Reading a nanobody interface through its mutants

The starting design is a nanobody of 114 residues that sets all three of its CDR loops against a LuxR-family regulatory protein from Chryseobacterium, or possibly one domain of it.

Target sequence: MLRNESQLLNLSNVNENQDYIINDLKIKVNESFTELNELAMKNSPSFAVRFNEVYPFFFHKLKEIQPDLTSHDLYFCAYLKLNYSSKEIANYTHVTLQAVQKKKNRLRKSLRISSDEDIYQWISNI

Starting nanobody: QVQLVESGGGLVQVGGSLRLSCVVSGSIFSIRRVGWYRQAPGKRREMVADIFSDDDIRYAGSVKGRFTISRDNAKKTSYLQMNNVKPEDTGVYYCRLYGNNVYWGQGTQVTVSS

In silico complex, binder last:
């Protein structure tokens, strides 16, 4: 986040070699993110493996907080991390919207997420 | 390079209305969610409303029924219509964009006066 002119000037002074490296990394991240979303939309068996490659500590951190999380719980949290709505999750994973809402409520209790905290915001902090 | 610019803030009387805009410039891949947050002095930044790529919308309980989030994808703009404003709505309002990366705007001040 850019807050003032001094920070803008510092960014403009990044040398051309660093700019090339940064741009190449952005391209690779975009391609990985596109593939990951395609797997999520297809409910692919490869989704969790590819997700873990893009976000290598996410599942581990969740299991540290709650060791009893199942693979299905972890996959659901991955959809939340990717900012899919409850309706999208229900559609892509072939369950009812009610089932998704119940899953979110159960996960809040299991992960000890306070009632006044947004689950999407909590997940984004992992 | 992606930039988010909020506008439309200012002074508004209690019970009045204000419309905030957030314009996105630059190339963005795969927008999943757009959100509006606010921060009052001495408080943490809190979610106000968001809209997902399938147009599913969520509101904070404190603004439900008074605020409306919308977007115009052709104009790359998100809107927050604030109606029947209250003193507790005073704060800096930020848009947040969720895609391959997460971006914040610079913020626009809303001040509700009696």
């Amino acid at each position: 986040m850019l807050r003032n002119e001094s920070q803008l000037l510092n960014l403009s002074n990044v040398n051309e070699n660093q700019d090339y490296i940064i741009n190449d990394l952005k391209i690779k991240v975009n391609e990985s993110f596109t593939e990951l979303n395609e797997l999520a939309m297809k409910n692919s068996p490869s989704f969790a493996v590819r997700f873990n490659e893009v976000y290598p500590f996410f599942f581990h951190k969740l299991k540290e907080i709650q060791p009893d999380l199942t693979s299905h719980d972890l996959y659901f949290c991955a959809y939340l991390k990717l900012n899919y709505s409850s309706k999208e999750i229900a559609n892509y994973t072939h369950v009812t919207l009610q089932a998704v809402q119940k899953k979110k409520n159960r996960l809040r209790k299991s992960l000890r997420i306070s009632s006044d905290e947004d689950i999407y915001q909590w997940i984004s902090n992992i | 390079q992606v930039q988010l610019v909020e506008s439309g803030g200012g002074l508004v009387q209690v019970g009045g209305s204000l419309r905030l805009s957030c314009v996105v410039s630059g190339s963005i891949f795969s927008i999943r969610r757009v959100g509006w947050y606010r921060q009052a002095p001495g408080k943490r930044r809190e979610m106000v409303a968001d809209i997902f790529s399938d147009d599913d919308i969520r509101y904070a309980g404190s603004v439900k029924g008074r605020f409306t989030i919308s977007r115009d994808n052709a104009k790359k703009t998100s809107y927050l219509q604030m109606n029947n404003v209250k003193p507790e709505d005073t704060g800096v309002y930020y848009c947040r964009l969720y895609g391959n990366n997460v971006y914040w705007g610079q913020g626009t001040q809303v001040t509700v006066s009696s």

Every structure and outcome here is computed, not measured, with each effect judged by comparing predicted interfaces. Numbering runs sequentially along each chain and follows no antibody scheme.

The nanobody's CDR1 and CDR3 meet the target's helical Asn30 and Phe33 and its loop residue Asn83. CDR2 lies along that loop, from Asn83 to Ser85, and reaches the target's Lys87, Glu88, Asp118 and Tyr120. All edits are in the nanobody, and each mutant is made from the current lead, initially this design.

Do R33T, D54K and N100T compromise predicted recognition of the target? Yes, severely. In the lead, Arg33, Asp54 and Asn100 hydrogen-bond to the target's Asn83, Ser85 and Asn30, respectively. The mutant has no reliable placement, and with a bonding residue changed in every loop, no single edit can be blamed.

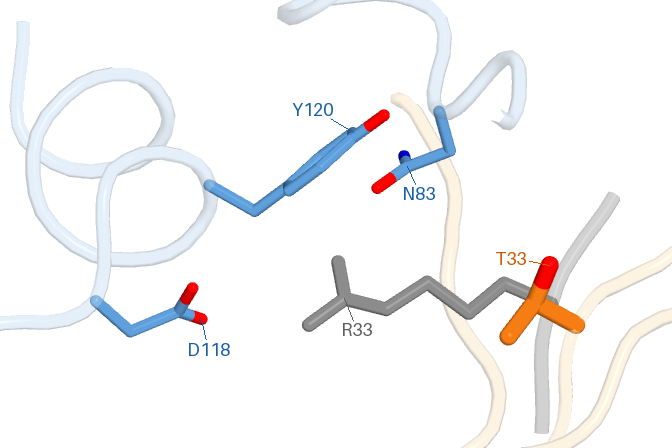
R33T on the lead's pose near the target's Asn83, Asp118 and Tyr120, with the old side chain gray, the new one orange and target residues blue. These views use one predicted model apiece and draw its polar contacts as dashes; the description keeps to bonds found in a majority of the models.

How does a mutant with F52H, Y98F and N100T fare in the prediction? Far worse, with its position uncertain. The lead's Phe52 rests against the target's Asn83, Tyr84, Ser85 and Tyr120, and its Tyr98 against Asn83. Histidine is smaller and more polar than phenylalanine and may cover this patch poorly, but Tyr98 also loses its hydroxyl and Asn100 its amide.

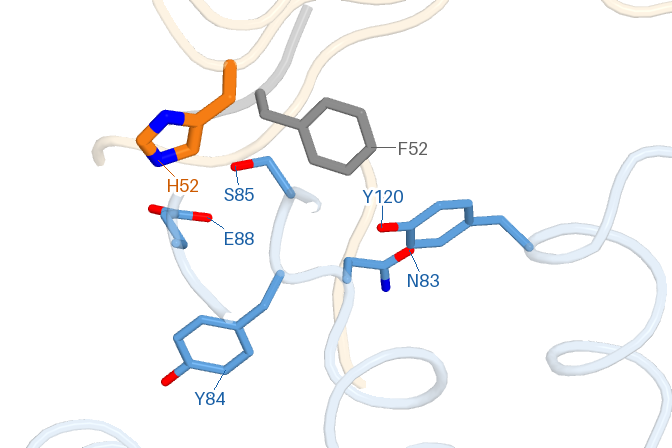
F52H on the lead's pose, with the target's Asn83, Tyr84, Ser85 and Tyr120.

Does the G99D mutant retain less predicted affinity than the current lead? Yes, much less. Gly99 in CDR3 only grazes the target's Phe33, and aspartate makes no lasting contact, so the contacts do not explain the drop. The loop may need a backbone shape that glycine adopts easily.

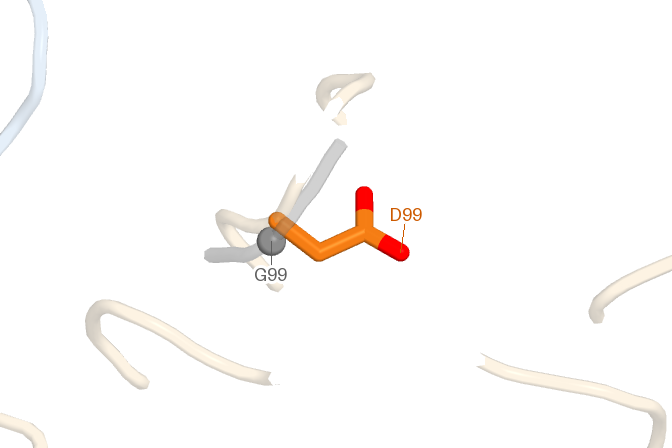
G99D, with no target residue near enough to draw.

Is D54A expected to compromise recognition? Yes, badly, and the mutant has no dependable pose. Asp54 in CDR2 sits against the target's Glu88, a like charge, while hydrogen-bonding to its Ser85. Alanine removes both the repulsion and the bond, which suggests that a polar contact here is worth more than relief from the charge.

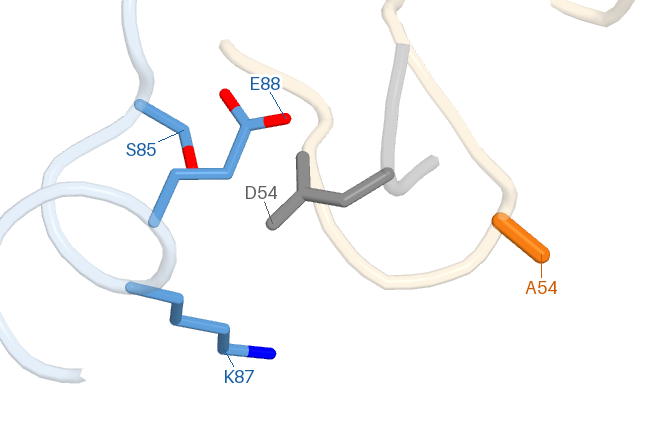
D54A on the lead's pose, with the target's Ser85, Lys87 and Glu88.

How does the combination of D54R, R96L and Y98N compare in the model? It fares better and becomes the current lead. Arg54 still lies against the target's Glu88, now with the opposite charge, and hydrogen-bonds to its Tyr92 in place of Ser85. Where Tyr98 only leaned on the target's Asn83, the shorter Asn98 also hydrogen-bonds to it. Position 96 has no stable target contact as either arginine or leucine.

Elsewhere, the nanobody's Arg32 gains a hydrogen bond to the backbone of the target's Leu82, and framework Tyr37 bonds to the target's Asp118 and touches its Gln121. A smaller residue at 98 may let the nanobody settle closer, though this mutant cannot apportion the credit.

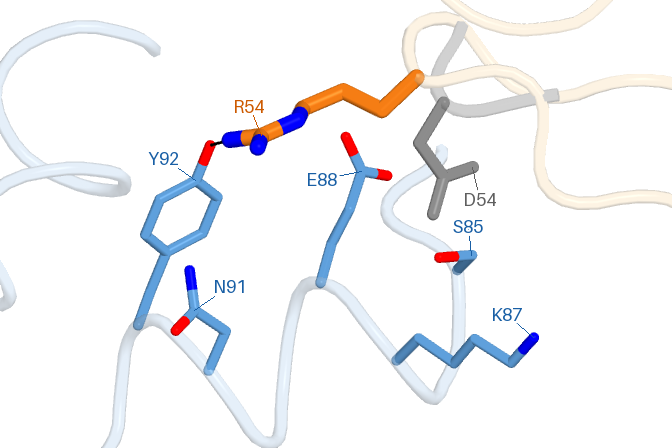
D54R with the target's Ser85, Lys87, Glu88 and Tyr92.

Do S30G, R32S and D56Y leave less predicted affinity than this new lead has? Yes, far less, and no clear pose emerges. The lead's Ser30 touches the target's Phe33, while Arg32 and Asp56 form salt bridges with the target's Glu88 and Lys87, respectively. Neutral serine and tyrosine cannot keep those pairings, a plausible cause of the loss.

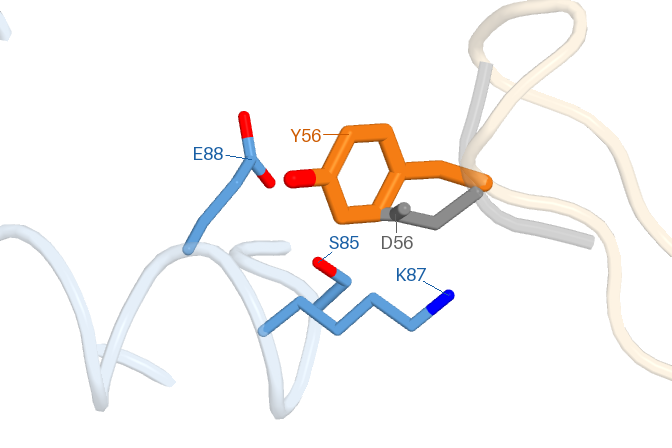
D56Y on the lead's pose, with the target's Ser85, Lys87 and Glu88.

Do R32H, F52L and N100S weaken modelled recognition? Yes, greatly, leaving the placement unresolved. Histidine lacks the reach and steady charge of Arg32, leucine lacks the flat ring of Phe52, and serine may be too short to copy Asn100's bond to the target's Asn30. Any of these could be responsible.

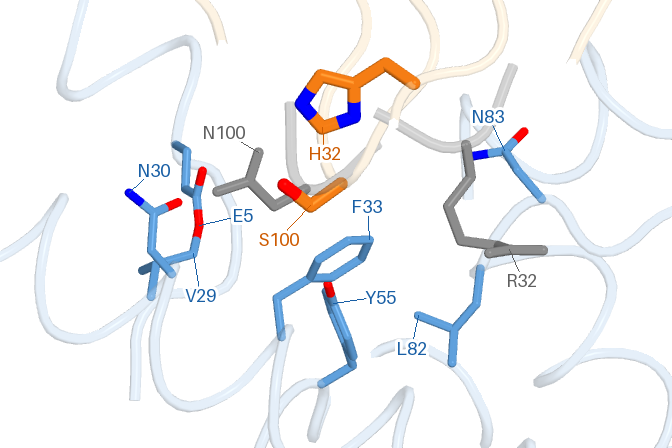
R32H and N100S on the lead's pose, with the target's Asn30, Phe33, Leu82 and Asn83.

What does the prediction make of F29L, D56W and G99L together? They fare far worse, without a trustworthy pose. In the lead, Phe29 lies on the target's Asn30, Asp56 pairs with its Lys87 and bonds to its Ser85, and Gly99 skims its Phe33 and Asn83. The edits remove a ring and a charge and add bulk at two sites, so their effects cannot be separated.

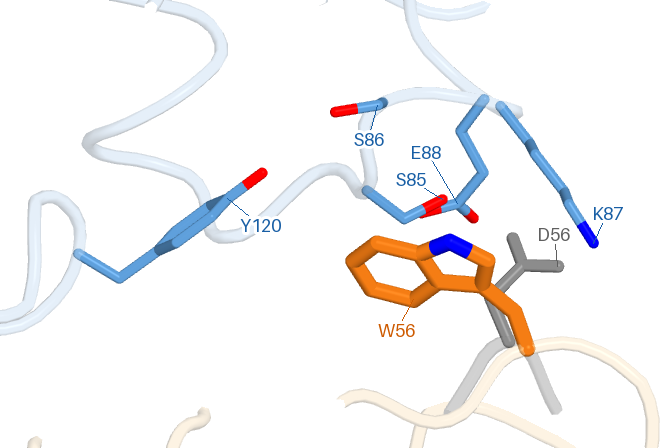
D56W on the lead's pose, with the target's Ser85, Lys87 and Glu88.

Does a mutant with F52L, S53G and G99D hold less predicted affinity? Yes, much less, and where it sits is unclear. Besides losing the ring at 52, it gives up the hydroxyl with which Ser53 bonds to the target's Glu88. G99D was already costly alone in the starting design, so this says little about the other two edits.

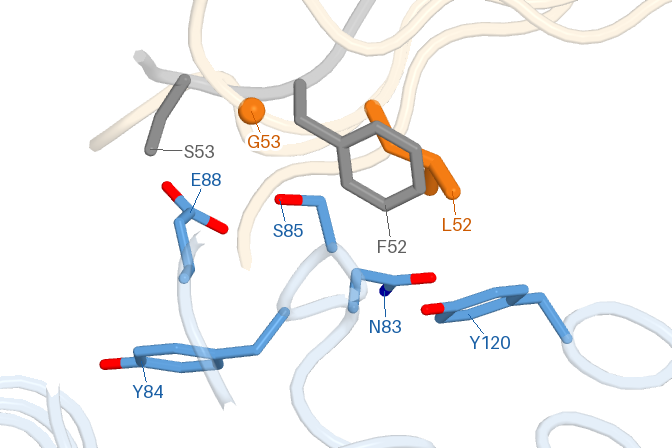
F52L and S53G with the target's Asn83, Tyr84, Ser85, Glu88 and Tyr120.

Does G99R compromise computed recognition? Yes, sharply, and the pose becomes uncertain. Arginine replaces a glycine that hardly meets the target's Phe33 and Asn83. Since both positive and negative side chains do poorly here, limited room or backbone shape is a likelier reason than the sign of the charge.

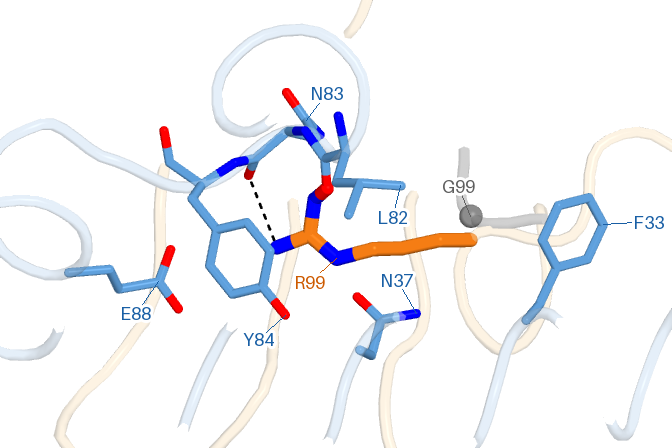
G99R with the target's Phe33, Asn37, Leu82 and Asn83.

How is R32T predicted to fare against the current lead? Far worse, with no settled placement. Arg32 in CDR1 stretches across the target's Asn83 and Tyr84, bonds to the backbone of its Leu82 and forms a salt bridge with its Glu88. Short, neutral threonine presumably cannot span these partners.

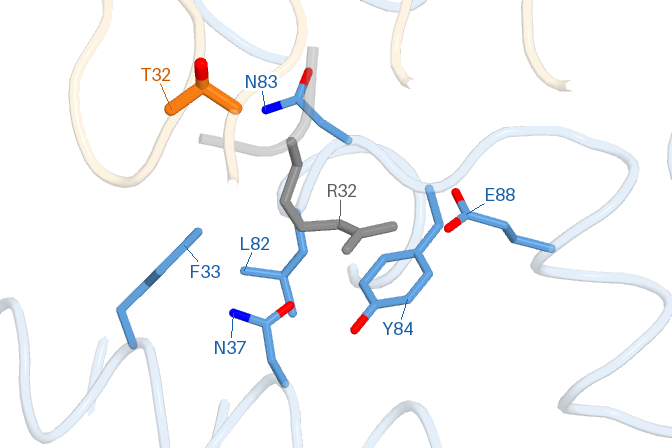
R32T on the lead's pose, with the target's Leu82, Asn83, Tyr84 and Glu88.

Is a mutant with R32P, R33Q and S53D expected to retain less affinity? Yes, far less, and the model cannot place it reliably. It loses Arg32 and also Arg33, which bonds to the target's Asn83 and touches its Tyr120. Aspartate at 53 also puts a negative charge where serine bonded to the target's Glu88. Each change could hurt.

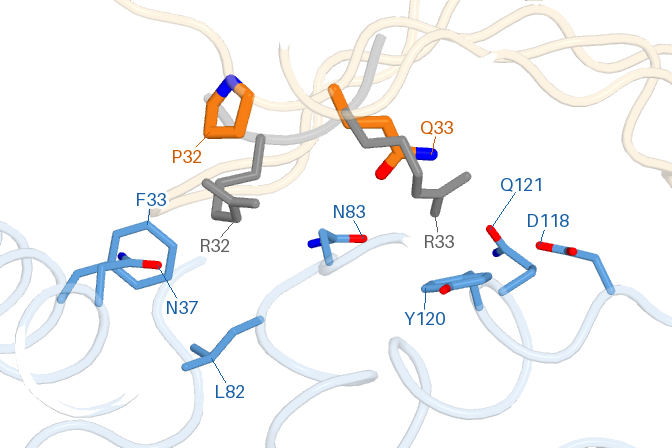
R32P and R33Q on the lead's pose, with the target's Leu82, Asn83, Asp118 and Tyr120.

Do R32Y, F52P and N98F impair predicted recognition? Yes, heavily, and no convincing pose remains. Tyrosine lacks the charge of Arg32, proline lacks the broad face of Phe52, and phenylalanine cannot make Asn98's hydrogen bond. All three original residues meet the target's Asn83, so that part of the interface is probably disturbed from several sides.

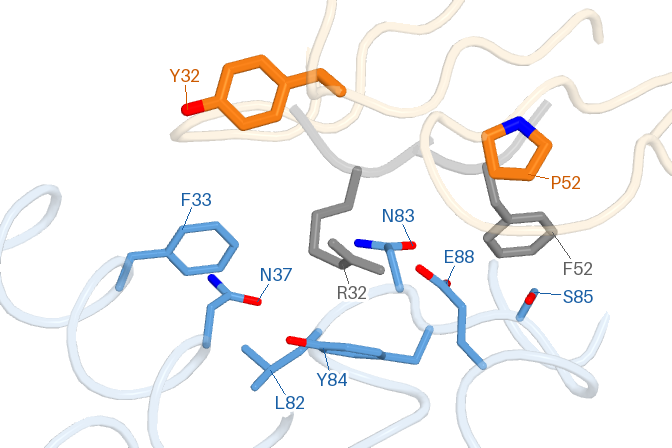
R32Y and F52P on the lead's pose, with the target's Asn83, Tyr84, Ser85 and Glu88.

How does R32K fare in the model? Far worse, again without a firm pose. Lysine keeps the positive charge but has a compact amine in place of arginine's flat guanidinium group. Engaging both the target's Glu88 and its Leu82 backbone seems to require arginine's length and spread of hydrogen-bond donors.

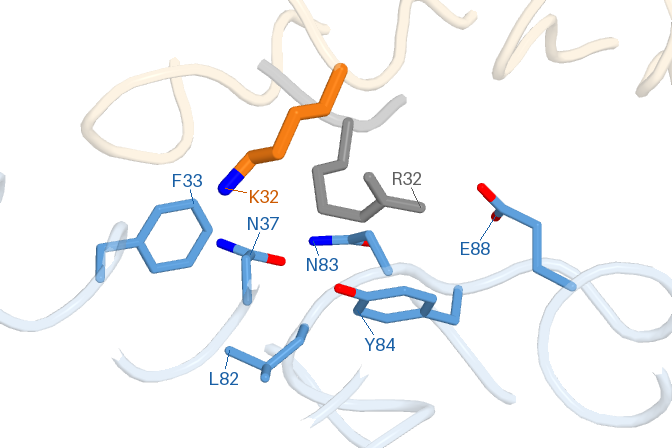
R32K on the lead's pose, with the target's Leu82, Asn83, Tyr84 and Glu88.

Does S30D leave less predicted affinity? Yes, much less, and the placement is in doubt. The nanobody's Ser30 lies against the target's Phe33. Aspartate is larger and costly to strip of water, so it probably suits that aromatic surface poorly.

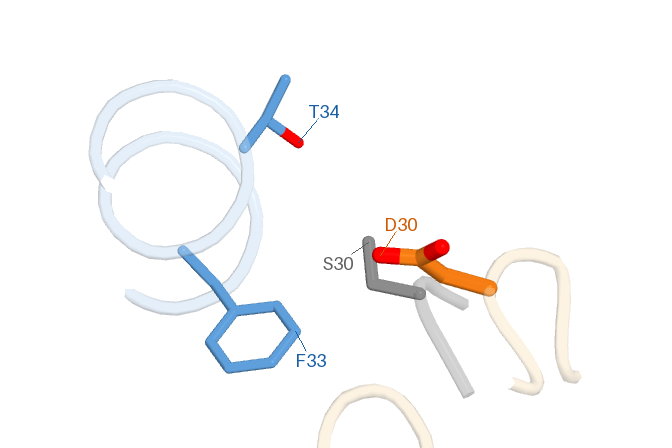
S30D on the lead's pose, with the target's Phe33 and Thr34.

Are S30N, F52I and N101R predicted to compromise recognition? Yes, strongly, with no dependable pose. The edits enlarge Ser30, swap the ring of Phe52 for a branched chain, and add charge at Asn101, which only brushes the target's Glu5 and Leu9. Every mutant lacking Phe52 has fared poorly, but always with other edits present.

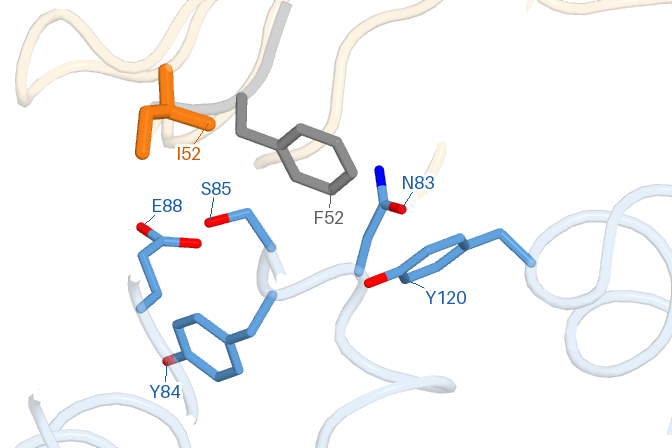
F52I with the target's Asn83, Tyr84, Ser85 and Tyr120.

How does R54D compare with the current lead in the prediction? It fares better and takes over as lead, keeping Leu96 and Asn98. Position 54 trades arginine's bond to the target's Tyr92 for aspartate's bond to its Ser85, despite the like charge of Glu88 nearby. The nanobody's Asp56 gives up its own bond to Ser85 and its closeness to Glu88, and its Arg44 loses a salt bridge with the target's Asp116.

Aspartate apparently fits this spot better than charge alone would suggest. The earlier gain therefore probably came from R96L, Y98N or both.

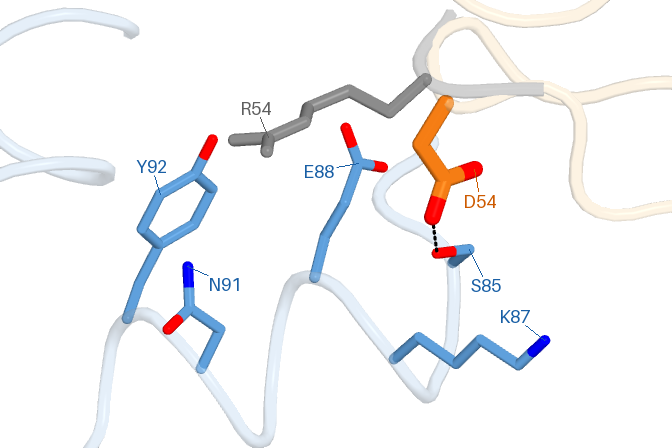
R54D with the target's Ser85, Lys87, Glu88 and Tyr92.

Does R33T on its own leave less predicted affinity than this lead has? Yes, far less. Arg33 hydrogen-bonds to and rests on the target's Asn83, which threonine scarcely reaches. The nanobody shifts: Phe29 leaves the target's Asn30, Arg32 loses its bond to the target's Leu82, and Tyr37 loses its bond to the target's Asp118. Arg33 thus seems to steady the whole arrangement.

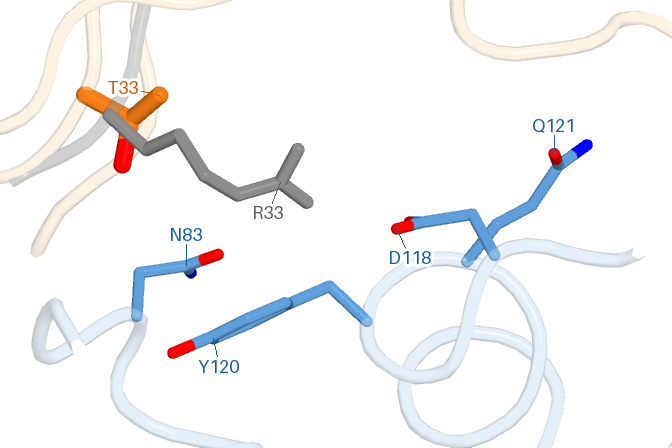
R33T with the target's Asn83, Asp118, Tyr120 and Gln121.

Does D56N compromise predicted recognition? No, recognition is about the same, and the current lead stays. Asp56 forms a salt bridge with the target's Lys87, whereas neutral, similarly sized asparagine rests against the target's Ser85. That salt bridge appears dispensable, at least with a small polar replacement.

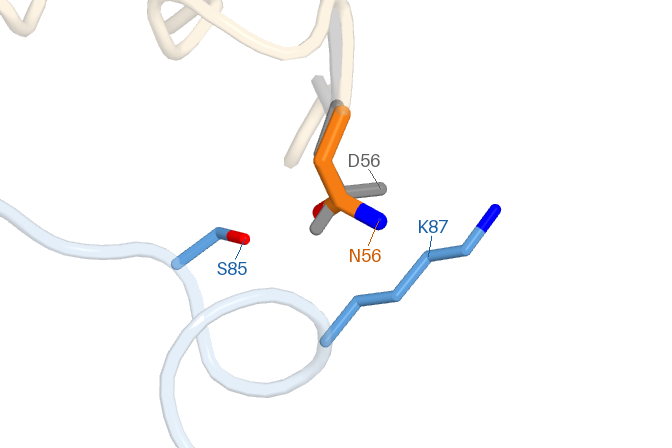
D56N with the target's Ser85 and Lys87.

The best design overall is the one produced by R54D, which differs from the start only by R96L and Y98N. It is predicted to bind far better than the start, with a confidently modelled interface.

Final nanobody: QVQLVESGGGLVQVGGSLRLSCVVSGSIFSIRRVGWYRQAPGKRREMVADIFSDDDIRYAGSVKGRFTISRDNAKKTSYLQMNNVKPEDTGVYYCLLNGNNVYWGQGTQVTVSS

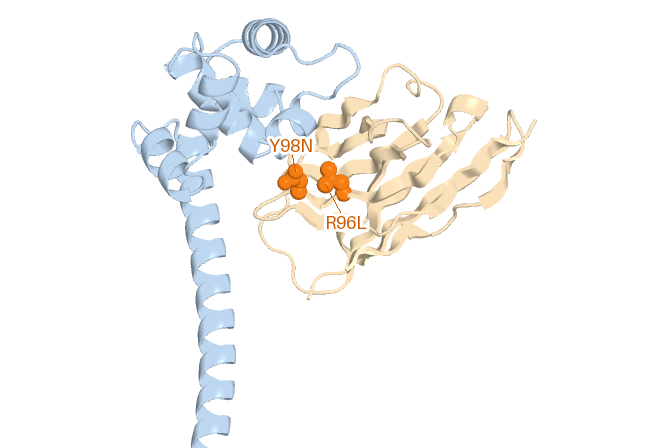
The whole final complex, with the target pale blue, the nanobody pale orange and side chains that differ from the start as orange spheres.

The predictions favor a binder that surrounds the target's Asn83 with hydrogen-bonding side chains. On the nanobody, that means arginine at 32, reaching the target's Leu82 and Glu88, arginine at 33, and asparagine at 98, although Asn98's benefit is never separated from that of Leu96. They also favor aspartate at 54 for the target's Ser85, small neutral serine at 30 against its Phe33, and glycine at 99. Phe52 on the target's loop and the bonds from Ser53 and Asn100 look worth keeping, though they are changed only in combinations. Framework Tyr37 and Arg44, along with Arg58, add contacts to the target's acidic Glu117 and Asp118, and position 56 accepts aspartate or asparagine.

The predictions disfavor shortening either CDR1 arginine, even to lysine at 32, putting aspartate at 30 or a charged side chain at 99, and removing Asp54 merely because it lies near a like charge.